Fitting a nanobody to a helical face of a dehydratase

How do you grip a surface where greasy side chains sit among charges of both signs? The chosen site on this putative pterin-4-alpha-carbinolamine dehydratase from Paenibacillaceae is mostly helical, with valine, methionine and phenylalanine interspersed with glutamates and arginines. A binder has to cover the nonpolar patches without stranding charged groups away from water or a partner.

The target: MGSQSVRLEPAVIDERLSELEGWERTDGQWIERVFRLNSFPAAIQWVNTIAEQAEVMNHHPRIVIDYKRVTVQLTTHDANGLTERDLFAARQFNARFETFG

The starting nanobody: QVQLQESGGGLVQAGGSLRLSCAASGSIFSDALLGWYRQAPGKQREFVAISYYDNTIYAGSVKGRFTISRDNAKNTVYLQMNSLEPEDTAVYYCNVDTLLGSYWGQGTQVTVSA

Structure prediction before any mutation:
Amino acid sequence: MGSQSVRLEPAVIDERLSELEGWERTDGQWIERVFRLNSFPAAIQWVNTIAEQAEVMNHHPRIVIDYKRVTVQLTTHDANGLTERDLFAARQFNARFETFG
Amino acid sequence: QVQLQESGGGLVQAGGSLRLSCAASGSIFSDALLGWYRQAPGKQREFVAISYYDNTIYAGSVKGRFTISRDNAKNTVYLQMNSLEPEDTAVYYCNVDTLLGSYWGQGTQVTVSA
């Protein structure tokens, strides 16, 4: 857990993001992915799946729902930036999305 | 780096039980997120179960029948499958996800006959 709280350098983040489909760094302290669903009910079901996964990881994203689009944003507040916890969460959300539907 | 070996698959009649094992080589995985997924021929891979510290998640179709567990001393994750149904027929894959990377097994076949 200690290494999870260490803020990562931008170059490390950029390298790791190349392996994380759909995730992009924003403003330097956050990463985000926009998930596109086929319907509003599917978008809500995806949000519930995200919530379930976030509880398990004890690491929670900002979630923005715009009809069929769900934007998930990650940061580590107590590190004032991005840590391994954010990359871990992004990978898990991707894995769950691949089996979603 | 982690290498995974699933075992315990096989042929079983409906209503039966199997216990899948996935042994990891390398470092301790007490901090790892452990998962089971499955894929039947011609179908999309499905989520089955996740274990992370004291928390678990199960797919609705297996809840109450399957139990994920771990033995951190042996670097092994298990999936106890009870009350098996033909619809559970699939290749089952274990997943170990750490801060250093995500690792997948080669899969073990489970076949449930009517």
């Amino acid at each position: 857990m200690g290494s999870q709280s260490v803020r990562l350098e931008p170059a490390v983040i950029d390298e790791r993001l190349s392996e994380l489909e759909g995730w992009e760094r924003t403003d330097g302290q956050w990463i985000e992915r926009v998930f596109r669903l086929n319907s509003f009910p599917a978008a809500i079901q995806w949000v519930n799946t995200i919530a379930e996964q976030a509880e398990v990881m004890n690491h929670h994203p900002r979630i923005v729902i715009d009809y069929k689009r769900v934007t998930v944003q990650l940061t580590t507040h107590d590190a004032n930036g991005l840590t391994e916890r954010d990359l871990f969460a992004a990978r898990q959300f991707n894995a769950r999305f691949e089996t979603f539907g | 780096q982690v290498q995974l070996q699933e075992s315990g698959g096989g042929l079983v009649q409906a209503g039966g039980s199997l216990r899948l094992s996935c042994a990891a080589s390398g470092s301790i995985f007490s901090d790892a997120l452990l998962g089971w997924y499955r894929q039947a021929p011609g179908k999309q891979r499905e989520f089955v179960a996740i274990s992370y510290y004291d928390n678990t998640i199960y797919a609705g179709s297996v809840k109450g029948r399957f139990t994920i567990s771990r033995d951190n001393a042996k670097n092994t994750v298990y999936l106890q499958m009870n009350s098996l149904e033909p619809e559970d027929t699939a290749v089952y894959y274990c997943n170990v996800d750490t801060l250093l990377g995500s690792y997948w097994g080669q899969g073990t076949q489970v076949t449930v006959s009517a």

All structures and binding changes here are computed, and none is measured in the lab. Residues are numbered sequentially along each chain, not by an antibody scheme. Each mutant is made from, and compared with, the best design so far, called the template.

1. Problem: Can you tell whether swapping isoleucine 57 to phenylalanine improves the binder's affinity? Solution: No, predicted affinity drops. Ile57, in the binder's CDR2 loop, rests against target Glu52 and Val56. The phenylalanine keeps Glu52 but leaves Val56, which binder Ile50 now touches. A flat, rigid ring probably fits this spot less well than a branched chain. The starting design remains the template.

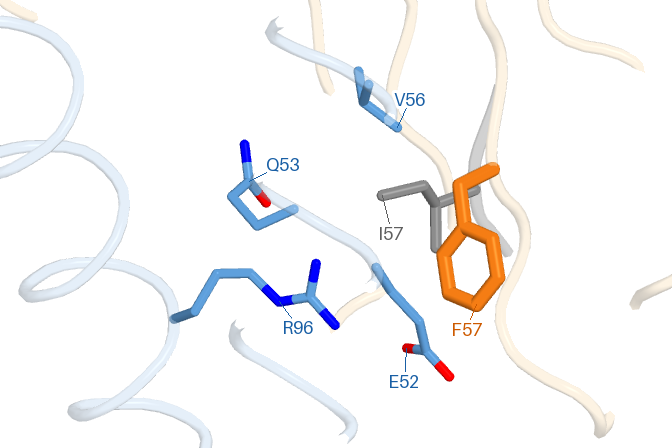
Isoleucine 57 to phenylalanine near target Glu52 and Val56, with the old side chain gray, the new one orange and target residues blue. Throughout, dashed lines are the polar contacts of just the one model drawn; the text goes by what most predictions agree on, which may be fewer bonds.

2. Problem: Does swapping tyrosine 52 to isoleucine and tyrosine 53 to phenylalanine reduce binding? Solution: Yes, modelled binding falls, and the template stays. In CDR2, Tyr52 spans target Val56, Met57 and Phe88, while the smaller isoleucine misses Met57. Phe53 gives up the tyrosine's contact with target Met1 and only grazes Val56 and Met57. Thinner coverage of the nonpolar patch is a plausible cause, though either swap could contribute.

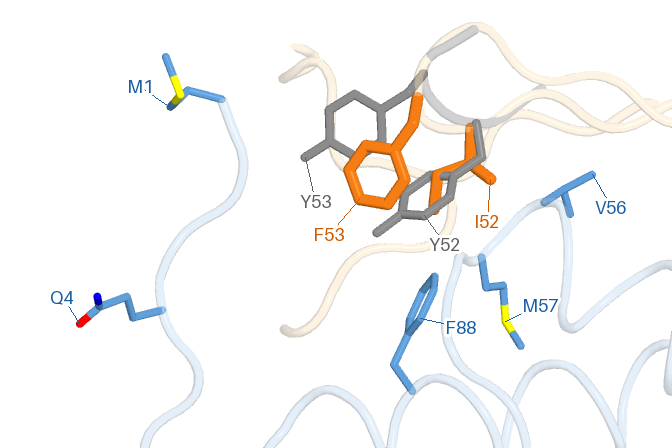
Tyrosine 52 to isoleucine and tyrosine 53 to phenylalanine, with target Met1, Val56, Met57 and Phe88.

3. Problem: Consider leucine 33 to proline with aspartate 97 to serine. Does the pair raise, lower or preserve binding? Solution: It lowers predicted binding sharply, leaving no reliable bound structure. In the template, which we keep, Leu33 of CDR1 and Asp97 of CDR3 both lie against target Phe88 and Gln92. Asp97 also forms a salt bridge with target Arg91 and a hydrogen bond with Gln92. Serine lacks the charge and proline constrains the backbone, so both are suspects.

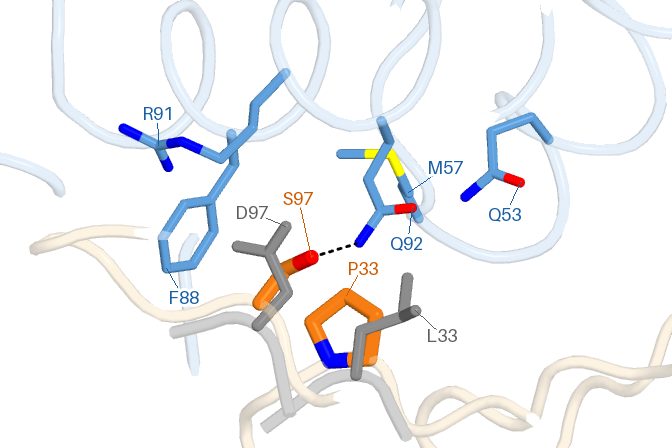
Leucine 33 to proline and aspartate 97 to serine, with target Phe88, Arg91 and Gln92.

4. Problem: Would isoleucine 57 to aspartate, together with leucine 99 to glycine, improve affinity? Solution: No, computed affinity plunges, and the binder has no convincing placement. Leu99 in CDR3 ordinarily nestles against target Gln4, Glu84 and Phe88, and its backbone hydrogen-bonds to Arg16. Glycine removes that side chain, while Asp57 would bring negative charge toward target Glu52. Either could be damaging, and neither is kept.

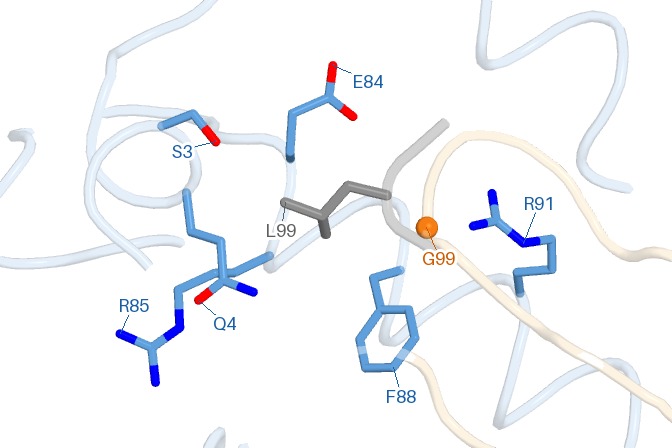
Leucine 99 to glycine, laid onto the earlier design's pose, with target Gln4, Glu84 and Phe88.

5. Problem: Does tyrosine 53 to arginine, paired with asparagine 55 to proline, weaken binding? Solution: Yes, the prediction is far worse, with no trustworthy complex to inspect. In the template, these CDR2 residues touch target Met1 and Val56, respectively. Proline has no backbone NH and may distort the turn, but the arginine's share of the loss is unknown. The template is unchanged.

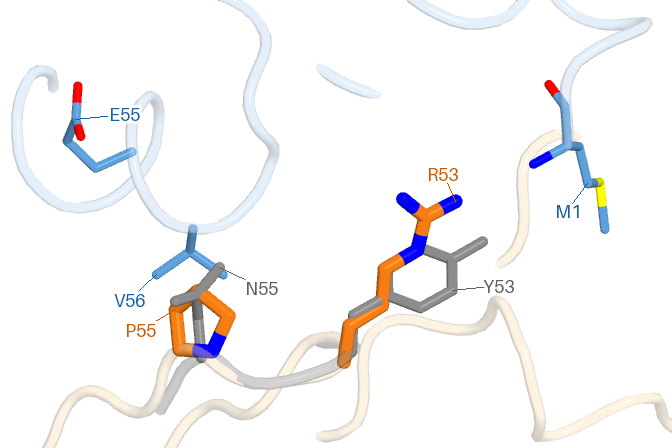
Tyrosine 53 to arginine and asparagine 55 to proline, with target Met1, Glu55 and Val56.

6. Problem: Take tyrosine 52 to leucine and isoleucine 57 to leucine. Does binding rise, fall or hold? Solution: It is predicted to fall, so the template stands. Leu57 still meets target Glu52 and Val56, but Leu52 reaches only Val56, losing Met57 and Phe88. New contacts from binder Ile50 to Val56 and binder Leu99 to target Met1 evidently fail to compensate. The missing tyrosine ring looks like the costlier change.

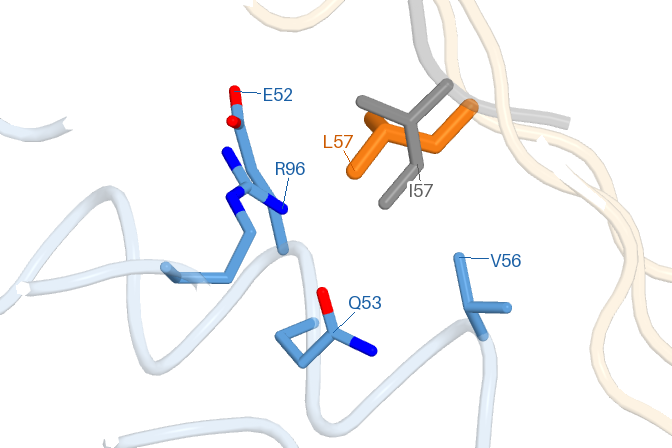
Isoleucine 57 to leucine, with target Glu52, Gln53, Val56 and Arg96.

7. Problem: Can you say whether isoleucine 57 to leucine with leucine 100 to lysine improves affinity? Solution: Yes, predicted affinity improves, and this mutant becomes the template. Leu57 retains target Glu52 and Val56, while CDR3 position 100 has no consistent contact before or after. Binder Ile50 gains Val56, and framework Gln44 gains target Thr99. The fit may be snugger, and lysine suits an exposed position, but the credit cannot be divided between the swaps.

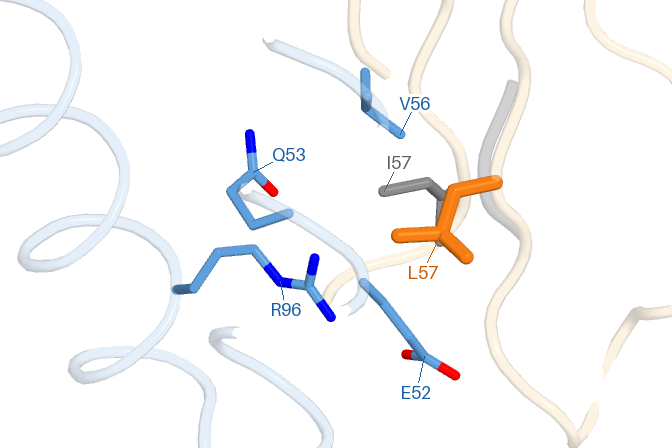
Isoleucine 57 to leucine beside target Glu52 and Val56.

8. Problem: Does leucine 57 to lysine reduce binding? Solution: Yes, modelled binding drops steeply, and Leu57 stays. The lysine abandons target Glu52 and Val56 for Glu55, and the binder shifts position. Binder Tyr53 picks up target Gln4 and Arg85, and binder Asn55 bonds to the Glu55 backbone. However, binder Leu33, Tyr37 and Gln44 lose target Gln92, Thr99 and Glu98, respectively. Accommodating this charge seems to disturb distant parts of the interface.

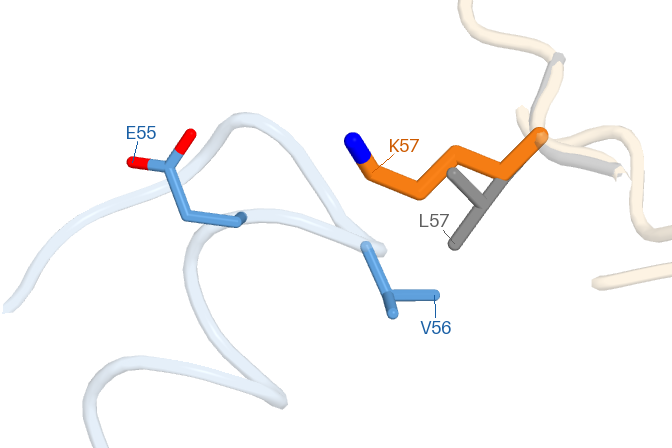
Leucine 57 to lysine, with the old binder laid onto the new pose and target Glu55 and Val56 drawn.

9. Problem: Consider glycine 101 to arginine. Does it raise, lower or preserve binding? Solution: It raises predicted binding, giving a new template. Either residue at this CDR3 position merely brushes target Arg91, so direct contact does not explain the gain. Nearby, the binder's Leu99 backbone now hydrogen-bonds to Arg91, and its Lys100 lies against target Glu84 and bonds through its backbone to Arg16. Binder Tyr53 lets go of target Met1. Replacing a flexible glycine may help settle the loop.

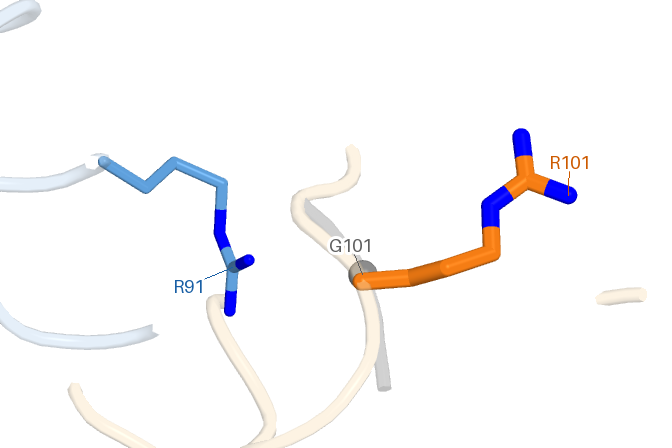
Glycine 101 to arginine, with target Arg91.

10. Problem: Would leucine 57 to asparagine plus arginine 101 to glycine improve affinity? Solution: No, expected affinity falls a long way, and the template stays. Asn57 only skims target Glu52, Val56 and Arg96, while position 101 still just brushes Arg91. Binder Leu99 regains its backbone bond to target Arg16, but framework Gln44 and Arg45 lose target Thr99, and Gln44 loses its bond to the target's Phe100 backbone. Looser packing at 57 probably adds to the cost of undoing the arginine.

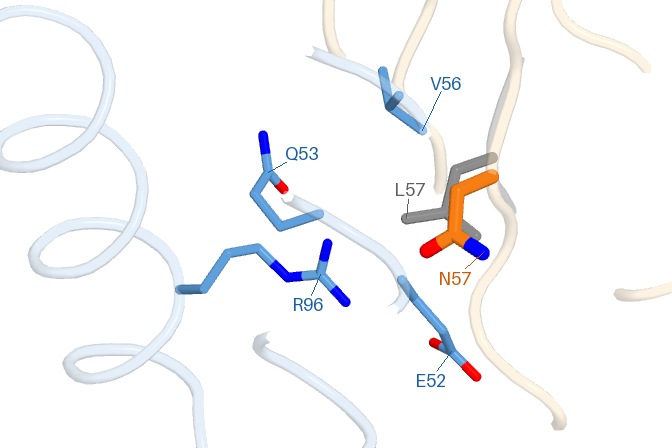
Leucine 57 to asparagine, with target Glu52, Val56 and Arg96.

11. Problem: Does asparagine 55 to aspartate with leucine 57 to glutamate reduce binding? Solution: Yes, by a wide margin in the prediction, so both swaps are dropped. Binder Asn55 hydrogen-bonds to the backbone of target Glu55 and Val56. Aspartate still touches Val56 but lacks the amide donor for those bonds. Glu57 gains a salt bridge with target Arg96, yet leaves Val56 and crowds the like-charged Glu52. The new bridge apparently cannot cover those costs.

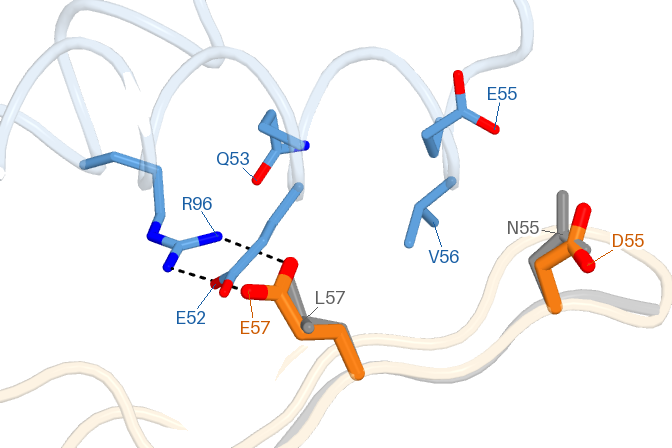
Asparagine 55 to aspartate and leucine 57 to glutamate, with target Glu52, Glu55, Val56 and Arg96.

12. Problem: Take tyrosine 53 to lysine. Does binding rise, fall or hold? Solution: Computed binding holds about level, and the template keeps its tyrosine. Neither side chain makes a lasting target contact here, which probably explains the tolerance. That hints that proline was the larger problem in mutant 5, although the template and the basic residue both differed there.

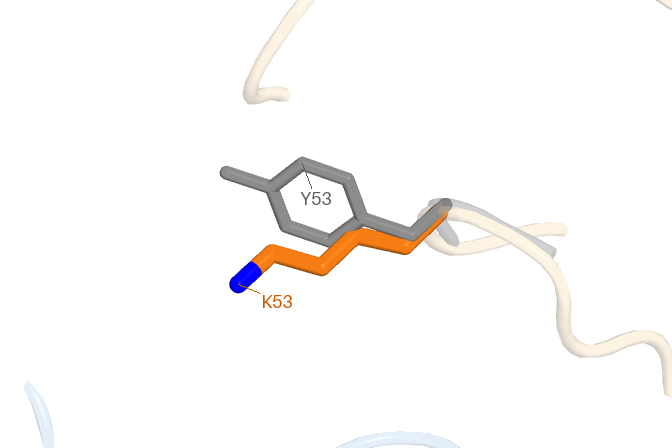
Tyrosine 53 to lysine, with no target residue close enough to draw.

13. Problem: Can you tell whether threonine 98 to phenylalanine with serine 102 to threonine improves affinity? Solution: No, predicted affinity is much lower, and the template stands. Position 98 has no stable contact either way, and Thr102 only grazes target Arg91, where serine packed. Binder Leu99 loses target Phe88 and its backbone bond to Arg91. Binder Lys100 gains a salt bridge with target Glu84, but loses its backbone bond to Arg16 and brings its charge near that arginine. The added bulk may reshape CDR3.

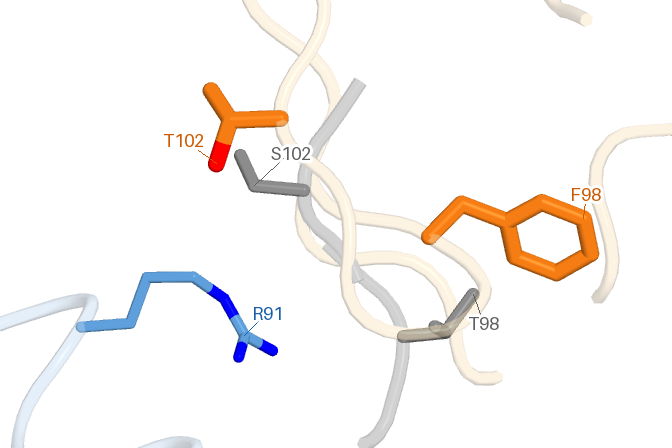
Threonine 98 to phenylalanine and serine 102 to threonine, with target Arg91.

14. Problem: Does asparagine 55 to tryptophan with leucine 57 to glutamate weaken binding? Solution: Yes, modelled binding falls drastically, and no dependable arrangement emerges. A bulky indole is unlikely to reproduce Asn55's bonds to the backbone of target Glu55 and Val56. Glutamate again replaces a nonpolar neighbor of target Glu52 with an acid. Both may matter, and we keep the template.

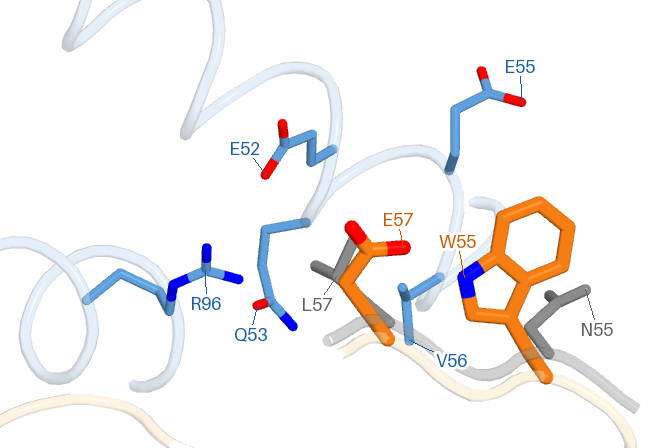
Asparagine 55 to tryptophan and leucine 57 to glutamate, with target Glu52, Glu55 and Val56.

15. Problem: Consider aspartate 54 to glutamate with serine 102 to glycine. Does the pair raise, lower or preserve binding? Solution: It raises predicted binding and becomes the template. CDR2 position 54 stays without a regular contact, and Gly102 touches target Arg91 more lightly than serine did. Elsewhere, binder Tyr53 recovers target Met1, and binder Asn95 gains a hydrogen bond to target Gln92. The benefit looks indirect, perhaps a small loop adjustment, and cannot be assigned to either swap.

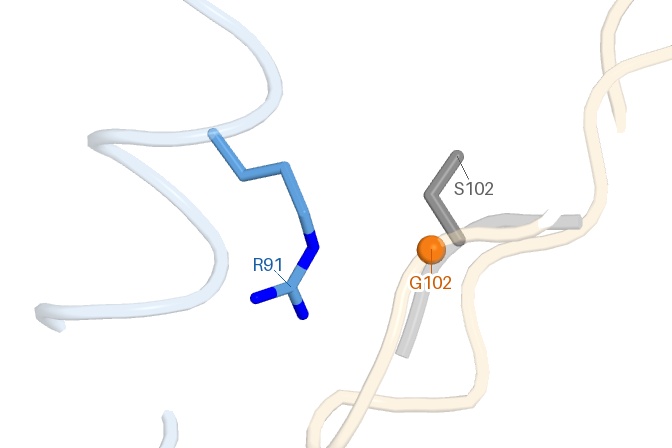
Serine 102 to glycine, with target Arg91.

16. Problem: Would leucine 57 to glutamine improve affinity? Solution: No, predicted affinity is about steady, so leucine stays. Glutamine loses target Val56 but still lies against Glu52, and hydrogen-bonds to both Glu52 and Arg96. Its neutral amide can donate to the acid and accept from the base, which seems a fair exchange for the lost nonpolar contact.

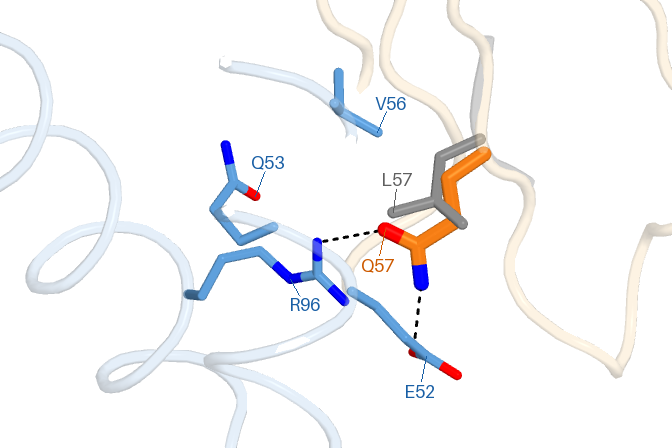
Leucine 57 to glutamine, with target Glu52, Val56 and Arg96.

The best design is mutant 15, whose confidently modelled interface is predicted to bind far better than the start. It carries aspartate 54 to glutamate, isoleucine 57 to leucine, leucine 100 to lysine, glycine 101 to arginine and serine 102 to glycine.

Its sequence: QVQLQESGGGLVQAGGSLRLSCAASGSIFSDALLGWYRQAPGKQREFVAISYYENTLYAGSVKGRFTISRDNAKNTVYLQMNSLEPEDTAVYYCNVDTLKRGYWGQGTQVTVSA

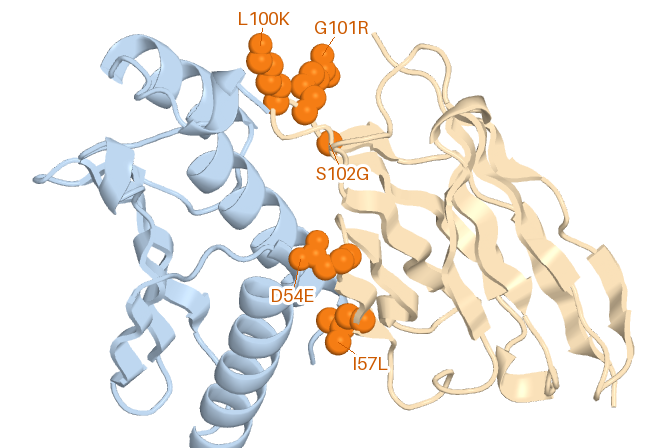
The whole final complex, with the target pale blue, the binder pale orange and the side chains that differ from the start as orange spheres.

So what does this target want? The predictions favor nonpolar cover for its Val56, Met57 and Phe88, supplied by the binder's Tyr52 ring, Leu33 and Leu99. They favor polar partners alongside: binder Asp97 for target Arg91 and Gln92, Asn95 for Gln92, and Asn55 for the backbone at Val56. These positions were changed only in pairs or left alone, so their individual worth is inferred. The same caution applies to the untouched framework residues Tyr37, Gln44, Arg45 and Phe47, which hold the target's stretch from Arg96 to Phe100.

At binder position 57, the predictions favor a neutral, medium-sized side chain, either leucine for packing or glutamine for hydrogen bonds. In CDR3 they favor Arg101, accompanied by Lys100 and Gly102, in a loop whose backbone reaches target Arg16 and Arg91. Position 53 tolerates lysine. The changes to avoid, by these predictions, are a charge or phenylalanine at 57 and, less certainly because they came in pairs, smaller aliphatic residues at 52, proline at 33 or 55, other replacements for Asn55, shrinking Asp97 or Leu99, and extra bulk at 98 and 102.